Client: What is the target, and what does the binder start from?

Consultant: The target is a 3'-5' exonuclease domain-containing protein from a rosid plant; such domains trim nucleic acids from the 3' end. Its sequence is: MNDDYITISPHFNPDPYRFRTYTVTFFSTPIITTVTTTPSVVRNWLFRVLRLHSIRRHRLVVGLGVQWSPYSSLAHSAAATLQLCIGHQCLIFQLLHADTVPLSLRRFLSDPRNTFVGVWNHSDIAMLLRSEHRLSVSRVVDARHVAAERNGLSSQLSMEKLAEILLGAPDVRKPQSIGVSNWNDYRLSLEQIQYACVDAYVSFELGRVLQVWNW

The binder is a 67-residue minibinder. Its starting sequence is: MTDEQLREFVVDFLFFLLDSDDEEENAPIIEELKGDYENSPLAALFDELMAEALEVYRAVMEERRRR

The two are predicted to dock like this:
């Protein structure tokens, strides 16, 4: 019964060309996930998150994930999707298919008050810079290093193992078949959306528990 | 929330407003935000900062319309 604790449910969406919304349930926690190629949707999502977390504005923790298609290695691989997760709100921005990137997103990624967290995330940052939009991220943390320093854990642990130890969430699997799937598709599968959301949410929760804003 | 945190938030909000030429999309967002501070001890400061920010916003939108 793999993944019984992690499910995805699509919402009705009257304008699916602008965005689609899903609930990804992580154990018992619903994560409202927005998938879009539309820059104005990204802009509005960022404002809602900053408004919701305004008290923590000086020390915001952001789970950050990036996916790319291995089939683009001949054309030099670059980010197809950017995931941002704060609290129980997740954005999956398909920047490969976006004509532009909102200035709000560039400012958000460059703001040193935000700590962007991932696990084994060196390639993610490189892939964002290699995208047509050339996105750079100012303050990036790998949760492995914080966990090693503050909790005495191995610095070589997987996201699955870190989630088990630090979040009490066993069997958070990242299926290899989804990880190496075609992220360049205009319409992501439910499995891809779940994978990308879980990656960003677990990164967020690890960052929160490890208090990465103090790193 | 301190006074300085509110000032920084209102500046962040101004930049988000300016990231769009669509004044009709922005209008309900402005209205919703005003509601957040109606009964706050920071209401007077918020009103002052928003008035200044919206003055800048409207001037920029007017300039963009001239193009």
């Amino acid at each position: 019964m793999n993944d019984d604790y992690i499910t995805i449910s699509p919402h009705f969406n009257p304008d699916p060309y602008r965005f689609r919304t899903y609930t990804v349930t992580f154990f018992s926690t619903p994560i409202i996930t927005t998938v879009t190629t539309t820059p104005s949707v990204v802009r509005n999502w960022l404002f809602r998150v900053l408004r919701l977390h305004s008290i923590r504005r000086h020390r915001l923790v952001v789970g950050l994930g990036v996916q790319w298609s291995p089939y683009s290695s001949l054309a030099h691989s670059a980010a197809a999707t950017l995931q941002l997760c704060i609290g129980h709100q997740c954005l999956i921005f398909q920047l490969l298919h976006a004509d532009t990137v909102p200035l709000s997103l560039r400012r958000f990624l460059s703001d040193p008050r935000n700590t962007f967290v991932g696990v084994w995330n060196h390639s993610d940052i490189a892939m964002l810079l290699r995208s047509e939009h050339r996105l750079s991220v100012s303050r990036v943390v790998d949760a492995r290093h914080v966990a090693a320093e503050r909790n005495g854990l191995s610095s070589q642990l997987s996201m699955e193992k870190l989630a088990e130890i630090l979040l009490g969430a066993p069997d958070v699997r990242k299926p290899q078949s989804i990880g190496v799937s075609n992220w360049n598709d205009y319409r992501l599968s439910l499995e891809q959306i779940q994978y990308a959301c879980v990656d960003a949410y677990v990164s967020f929760e690890l960052g929160r528990v490890l208090q990465v804003w103090n790193w | 929330m301190t006074d300085e945190q509110l000032r920084e938030f209102v500046v962040d909000f101004l930049f988000f407003l300016l990231d769009s030429d669509d004044e009709e999309e922005n209008a309900p967002i402005i209205e919703e935000l005003k509601g957040d501070y109606e009964n706050s001890p920071l209401a007077a400061l918020f009103d002052e900062l928003m008035a200044e920010a919206l003055e800048v916003y409207r001037a920029v939108m007017e300039e963009r319309r001239r193009r």

Client: How does that starting design sit?

Consultant: Two binder helices lie across a target surface rich in arginine. On the first, binder Glu8 and Asp12 form salt bridges with target Arg113, Phe13 lies against target Phe47, and Asp19 hydrogen-bonds to target Ser104. On the second, binder Ile29 and Leu33 cover target Phe47, while Glu25 pairs with target Arg43 and Glu32 with target Arg51. Structures and outcomes alike are computed, not measured: each effect comes from comparing how a structure prediction model rates the interfaces.

Client: Take the binder's first residue. What does Met1Trp do?

Consultant: Met1 sits in a loop and only grazes target Ser54 and Ile55. The substitution is predicted to weaken binding, so the working design stays as it is. Trp1 rests against Ser54 but no longer reaches Ile55. A likely reason is that a large aromatic ring gains little beside a small polar serine.

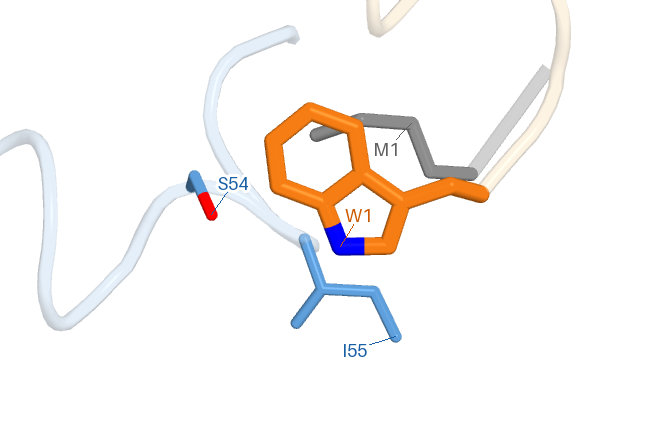
Met1Trp, with the old side chain in gray, the new one in orange and target Ser54 and Ile55 in blue. The close-ups each come from a single predicted structure, whose polar contacts are dashed; the text counts only contacts that most of the models share.

Client: Next, Ile29Leu, on the second helix. Both residues are greasy and equal in size, so does it matter?

Consultant: Ile29 lies against target Phe47. The substitution is predicted to strengthen binding by a large margin, and Leu29 joins the working design. It touches target Asn44 as well as Phe47, and binder Glu32 gains a salt bridge with target Arg48. Since only the branching differs, leucine's shape probably suits this spot better.

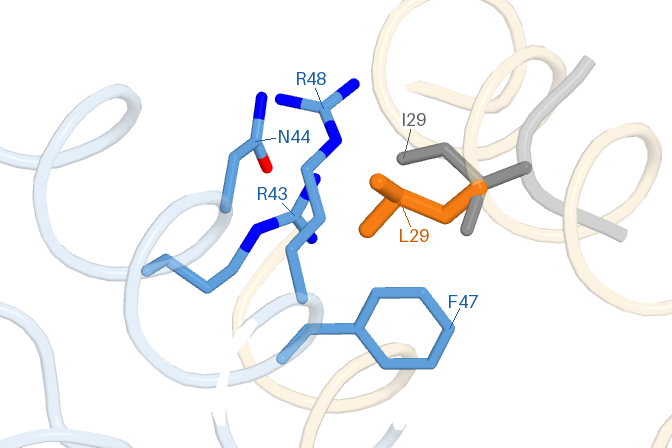
Ile29Leu beside target Arg43, Asn44, Phe47 and Arg48.

Client: What about Phe9Val + Phe15Leu, two smaller side chains on the first helix?

Consultant: Phe9 lies against target Arg51 and Ser54; Phe15 covers target Arg107 and makes a backbone hydrogen bond to it. The pair outperforms the working design in silico and is carried forward. Val9 keeps only Ser54, and Leu15 keeps both contacts with Arg107. Nearby, binder Phe13 now reaches target Leu50 and Arg51, perhaps because less bulk surrounds it. The two substitutions' shares can't be separated.

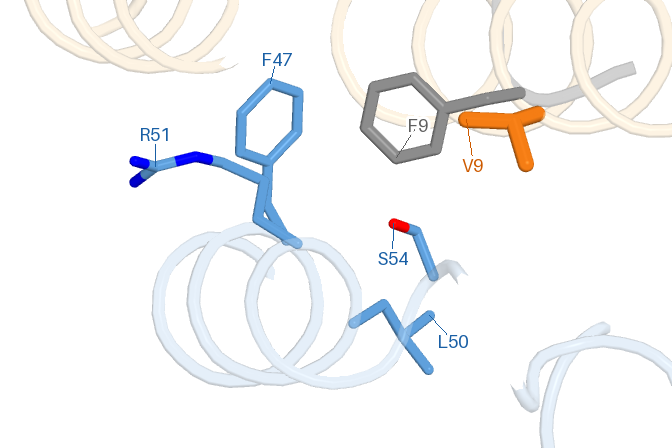
Phe9Val near target Phe47, Leu50, Arg51 and Ser54.

Client: And Leu33Met, on the second helix?

Consultant: Leu33 covers target Phe47 and Arg51. The variant underperforms in silico and is set aside. Met33 still touches both residues, but binder Phe13 loses target Leu50 and Met1 loses Ser54. Methionine's more flexible chain may hold the packing less firmly.

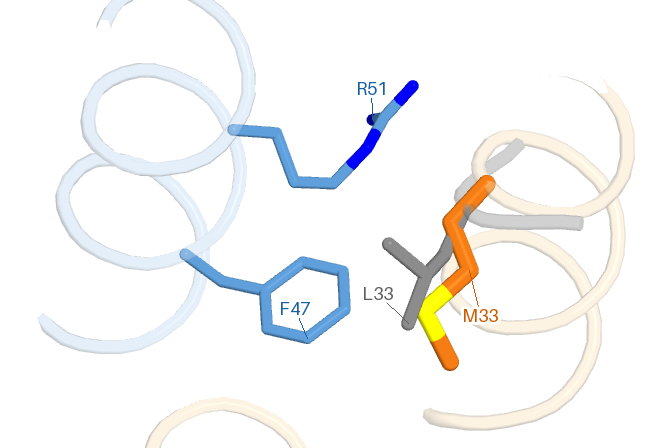
Leu33Met against target Phe47 and Arg51.

Client: Leu15Tyr + Leu17Tyr puts two aromatics on the first helix. What do they replace?

Consultant: Leu15 has its packing and backbone hydrogen bond at target Arg107, and Leu17 lies against target Phe47. Together the substitutions are predicted to weaken binding, and the working design is unchanged. Both tyrosines still touch the same target residues, but the backbone bond at position 15 disappears, as does one from binder Glu32 to target Arg51. The added bulk may disturb the fit, though neither tyrosine can be singled out.

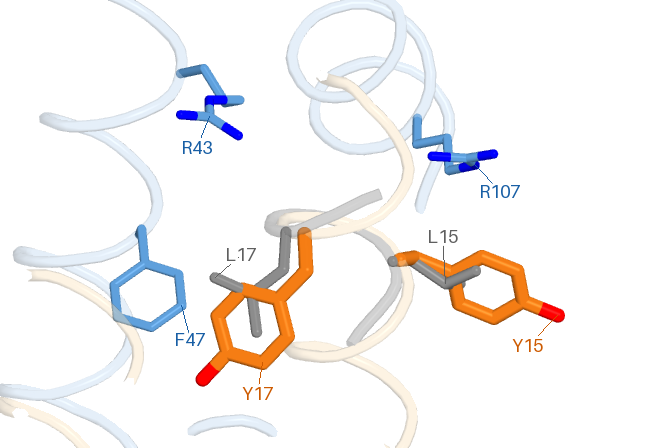
Leu15Tyr and Leu17Tyr near target Arg43, Phe47 and Arg107.

Client: Leu15Lys + Glu32Tyr changes charge on both helices. How does that fare?

Consultant: Leu15 holds target Arg107 as before, while Glu32 forms salt bridges with target Arg48 and Arg51. The variant is predicted to bind far more weakly and is dropped. Lys15 keeps its backbone bond but loses its packing; Tyr32 lies against target Phe47 and Arg48 without any salt bridge. Adding a positive charge and removing a negative one plausibly both hurt beside arginines, but the pair doesn't show which matters more.

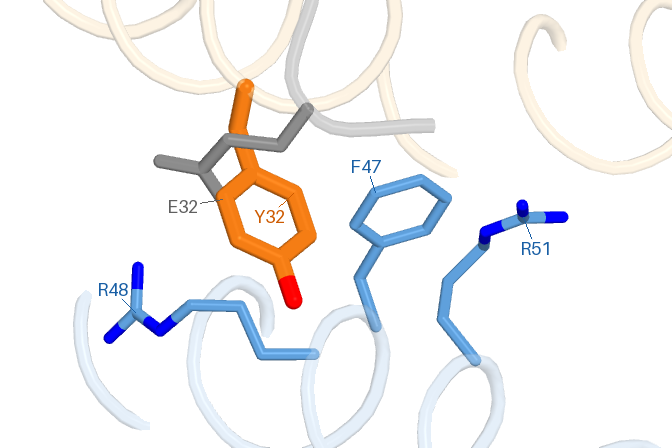
Glu32Tyr near target Phe47, Arg48 and Arg51.

Client: Phe16Ile, on the first helix, swaps an aromatic for a smaller greasy residue. What is at stake?

Consultant: Phe16 touches target Leu46, Phe47, Leu50 and Ser104, and its backbone bonds to target Arg43. The substitution is predicted to weaken binding greatly, so Phe16 stays. Ile16 touches Arg43, Phe47 and Ser104, but loses both leucines and the backbone bond. The smaller side chain probably covers less greasy surface.

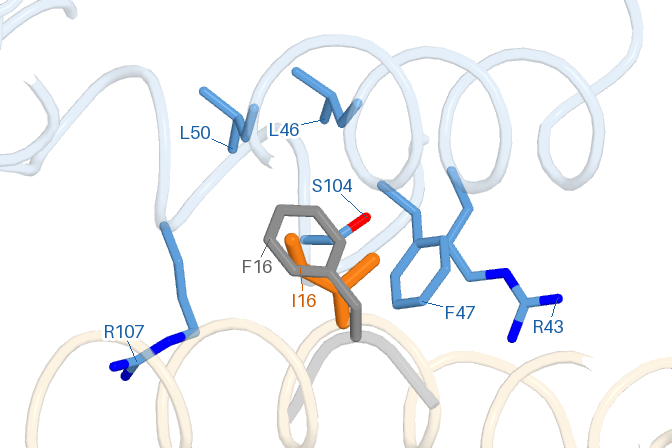
Phe16Ile near target Arg43, Leu46, Phe47, Leu50, Ser104 and Arg107.

Client: What of Leu15Phe + Leu33Tyr, which restores the starting phenylalanine at 15?

Consultant: Leu15 covers target Arg107, and Leu33 covers target Phe47 and Arg51. The variant underperforms the working design, which stands. Phe15 hardly meets Arg107, and Tyr33 keeps Arg51 but not Phe47. Two larger rings may fit poorly here; their separate effects are unknown.

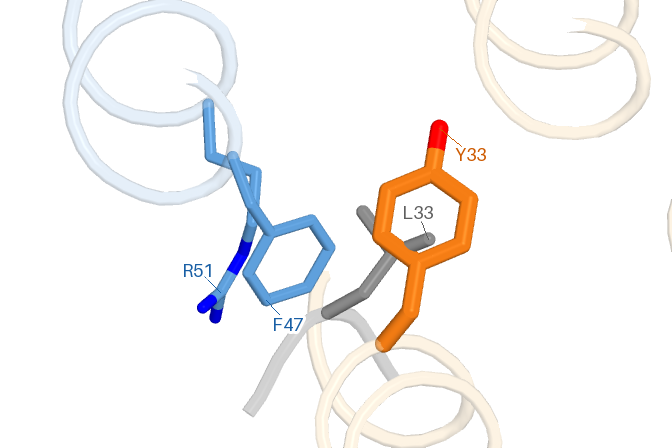
Leu33Tyr near target Phe47 and Arg51.

Client: Phe16Ile + Asn39Gly revisits position 16 and adds a loop change. Does Asn39 touch the target?

Consultant: Not steadily; Phe16 has the contacts described earlier. This variant is predicted to strengthen binding, and both substitutions enter the working design. Ile16 keeps the backbone bond to target Arg43 and touches Arg43 and Phe47, while binder Leu17 adds its own backbone bond to Arg43. Gly39 still has no steady contact, yet it is what separates this variant from Phe16Ile alone. Glycine's flexibility might ease the loop, but the contacts don't settle it.

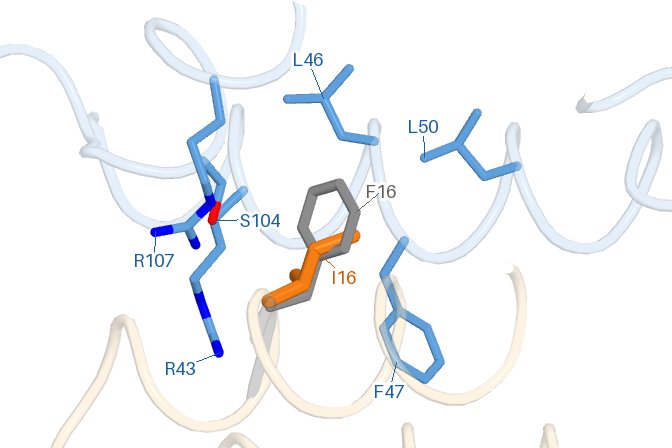
Phe16Ile, from the variant with Asn39Gly, near target Arg43, Leu46, Phe47, Leu50, Ser104 and Arg107.

Client: Now Val9Tyr, an aromatic at position 9 again?

Consultant: Val9 now lies against target Arg57. The substitution is predicted to weaken binding, and valine remains. Tyr9 touches both Ser54 and Arg57, but contacts elsewhere are lost, including binder Met1 with target Ile55 and Tyr37 with Ser54. The larger ring may crowd its surroundings.

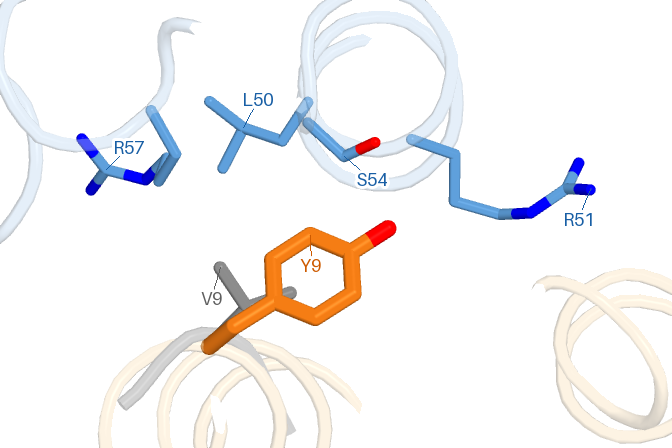
Val9Tyr near target Leu50, Arg51, Ser54 and Arg57.

Client: Leu15Ala + Asp19Asn trims one side chain and neutralizes another. What do they hold?

Consultant: Leu15 makes its backbone bond to target Arg107. Asp19 hydrogen-bonds to Ser104 and to the backbone of Leu103 and Ser104, and touches Arg43. The variant is predicted to bind far more weakly and is rejected. The model can't settle on a placement, so there are no new contacts to read. Losing aspartate's negative charge near arginine is a plausible factor, but the alanine may contribute too.

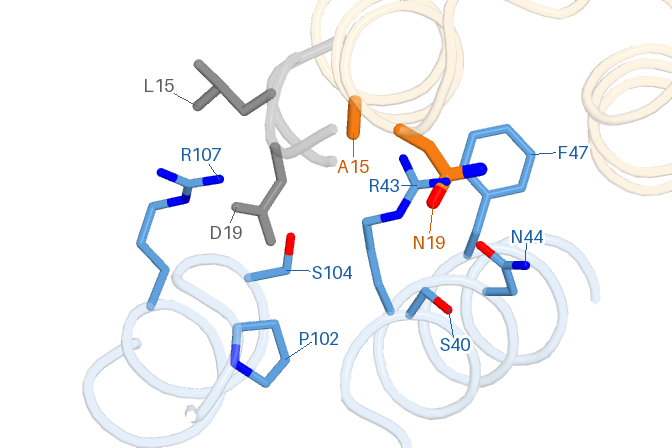
Leu15Ala and Asp19Asn, laid onto the earlier design's pose, near target Ser40, Arg43, Asn44, Phe47, Pro102, Ser104 and Arg107.

Client: What about Glu32Ala + Leu33Met?

Consultant: Glu32 pairs with target Arg48 and Arg51, and Leu33 covers Phe47 and Arg51. Together the substitutions are predicted to weaken binding; neither is kept. Ala32 retains a backbone bond to Arg51 but has no charge for the salt bridges, a likely cost. Met33 touches the same residues as leucine. Since Leu33Met alone also scores lower, in an earlier working design, alanine's share is unclear.

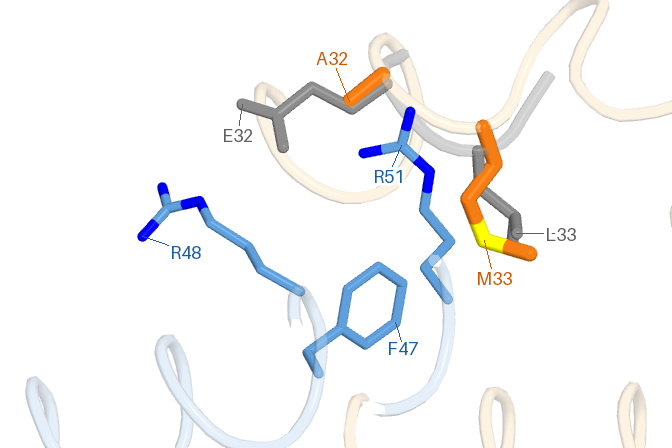
Glu32Ala and Leu33Met near target Phe47, Arg48 and Arg51.

Client: Asp19Leu + Ser20Asn makes position 19 greasy. And Ser20?

Consultant: Ser20 rests against target Arg43, next to Asp19's hydrogen bonds at Leu103 and Ser104. Predicted binding falls sharply, and the working design holds. Again the model finds no dependable placement. Leucine's side chain can't replace aspartate's hydrogen bonds, which may explain much of the loss, though Asn20 changes as well.

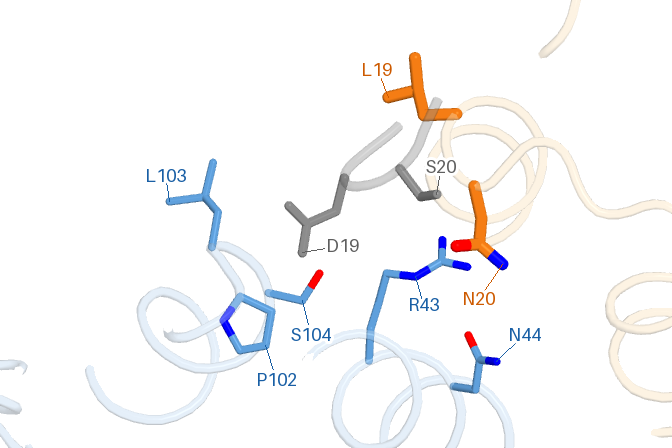
Asp19Leu and Ser20Asn, laid onto the earlier design's pose, near target Arg43, Asn44, Pro102, Leu103 and Ser104.

Client: Glu25Arg + Leu29Gln alters two positions on the second helix. What do they touch?

Consultant: Glu25 forms a salt bridge with target Arg18 and hydrogen bonds to Ser40 and Asn44. Leu29 covers Asn44, Phe47 and Arg48. The variant is predicted to be far weaker and goes no further; its placement is too uncertain to interpret. Arginine facing arginine should repel, and glutamine is less greasy beside Phe47, but the two effects are not separated.

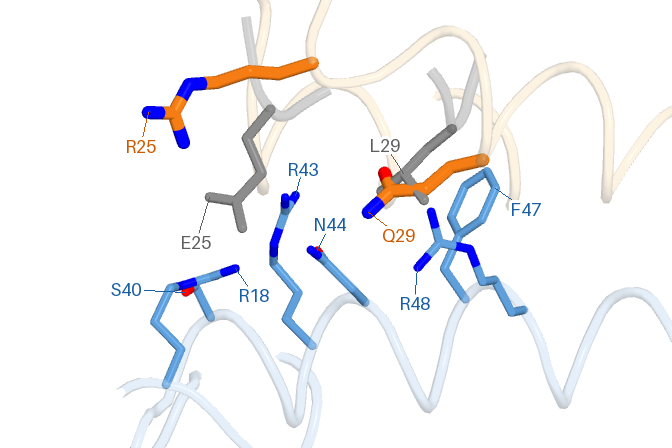
Glu25Arg and Leu29Gln, laid onto the earlier design's pose, near target Arg18, Ser40, Arg43, Asn44, Phe47 and Arg48.

Client: And Leu29Glu on its own, with Arg48 close by?

Consultant: Leu29 has the same three neighbors. The substitution is predicted to weaken binding severely, so leucine stays. Glu29 has only a faint contact with target Leu103, and binder Glu32 loses its salt bridge with Arg48. A charged group is probably a poor replacement for a greasy one against Phe47, even with arginine nearby.

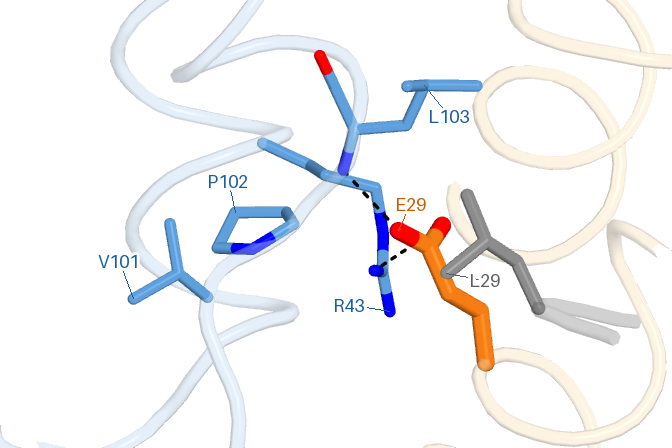
Leu29Glu, with the old binder laid onto the new pose, near target Arg43, Val101, Pro102 and Leu103.

Client: That is the last variant. Which design is the overall best?

Consultant: The working design carrying Phe9Val, Phe15Leu, Phe16Ile, Ile29Leu and Asn39Gly. It is predicted to bind far more strongly than the start. Its sequence is: MTDEQLREVVVDFLLILLDSDDEEENAPLIEELKGDYEGSPLAALFDELMAEALEVYRAVMEERRRR

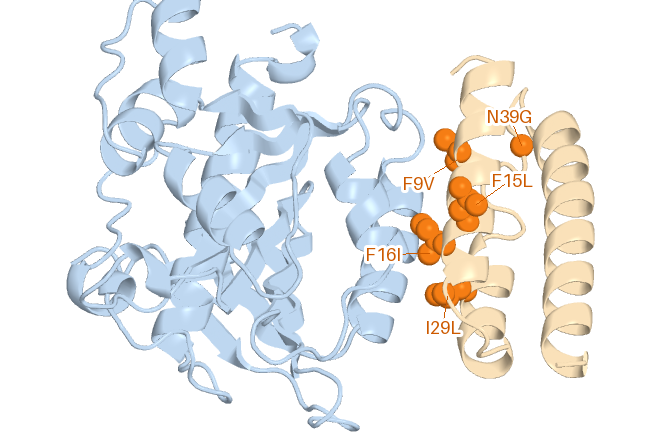
The whole final complex, target in pale blue and binder in pale orange, with the side chains that differ from the start as orange spheres.

Client: What does this target want from a binder?

Consultant: The predictions favor a greasy center within an acidic frame. Leu29 is the clearest case: it outperforms isoleucine, and glutamate alone fails badly there. Leu33 is preferred to methionine beside target Phe47 and Arg51. At position 9, valine is favored over tyrosine; its gain over phenylalanine came alongside Phe15Leu. Leucine also looks best at 15, but every test there included another substitution. Ile16 is favored only together with Gly39.

Around that center, binder Glu8, Asp12, Glu25, Glu32 and Asp36 pair with target arginines, and Asp19 holds the Leu103 and Ser104 stretch. Keeping these acids is sensible, though none is tested alone, and Glu8, Asp12 and Asp36 are never changed. What to avoid is a charge in the greasy center, added positive charge facing the arginines, and extra aromatic bulk at position 9 and probably at 15.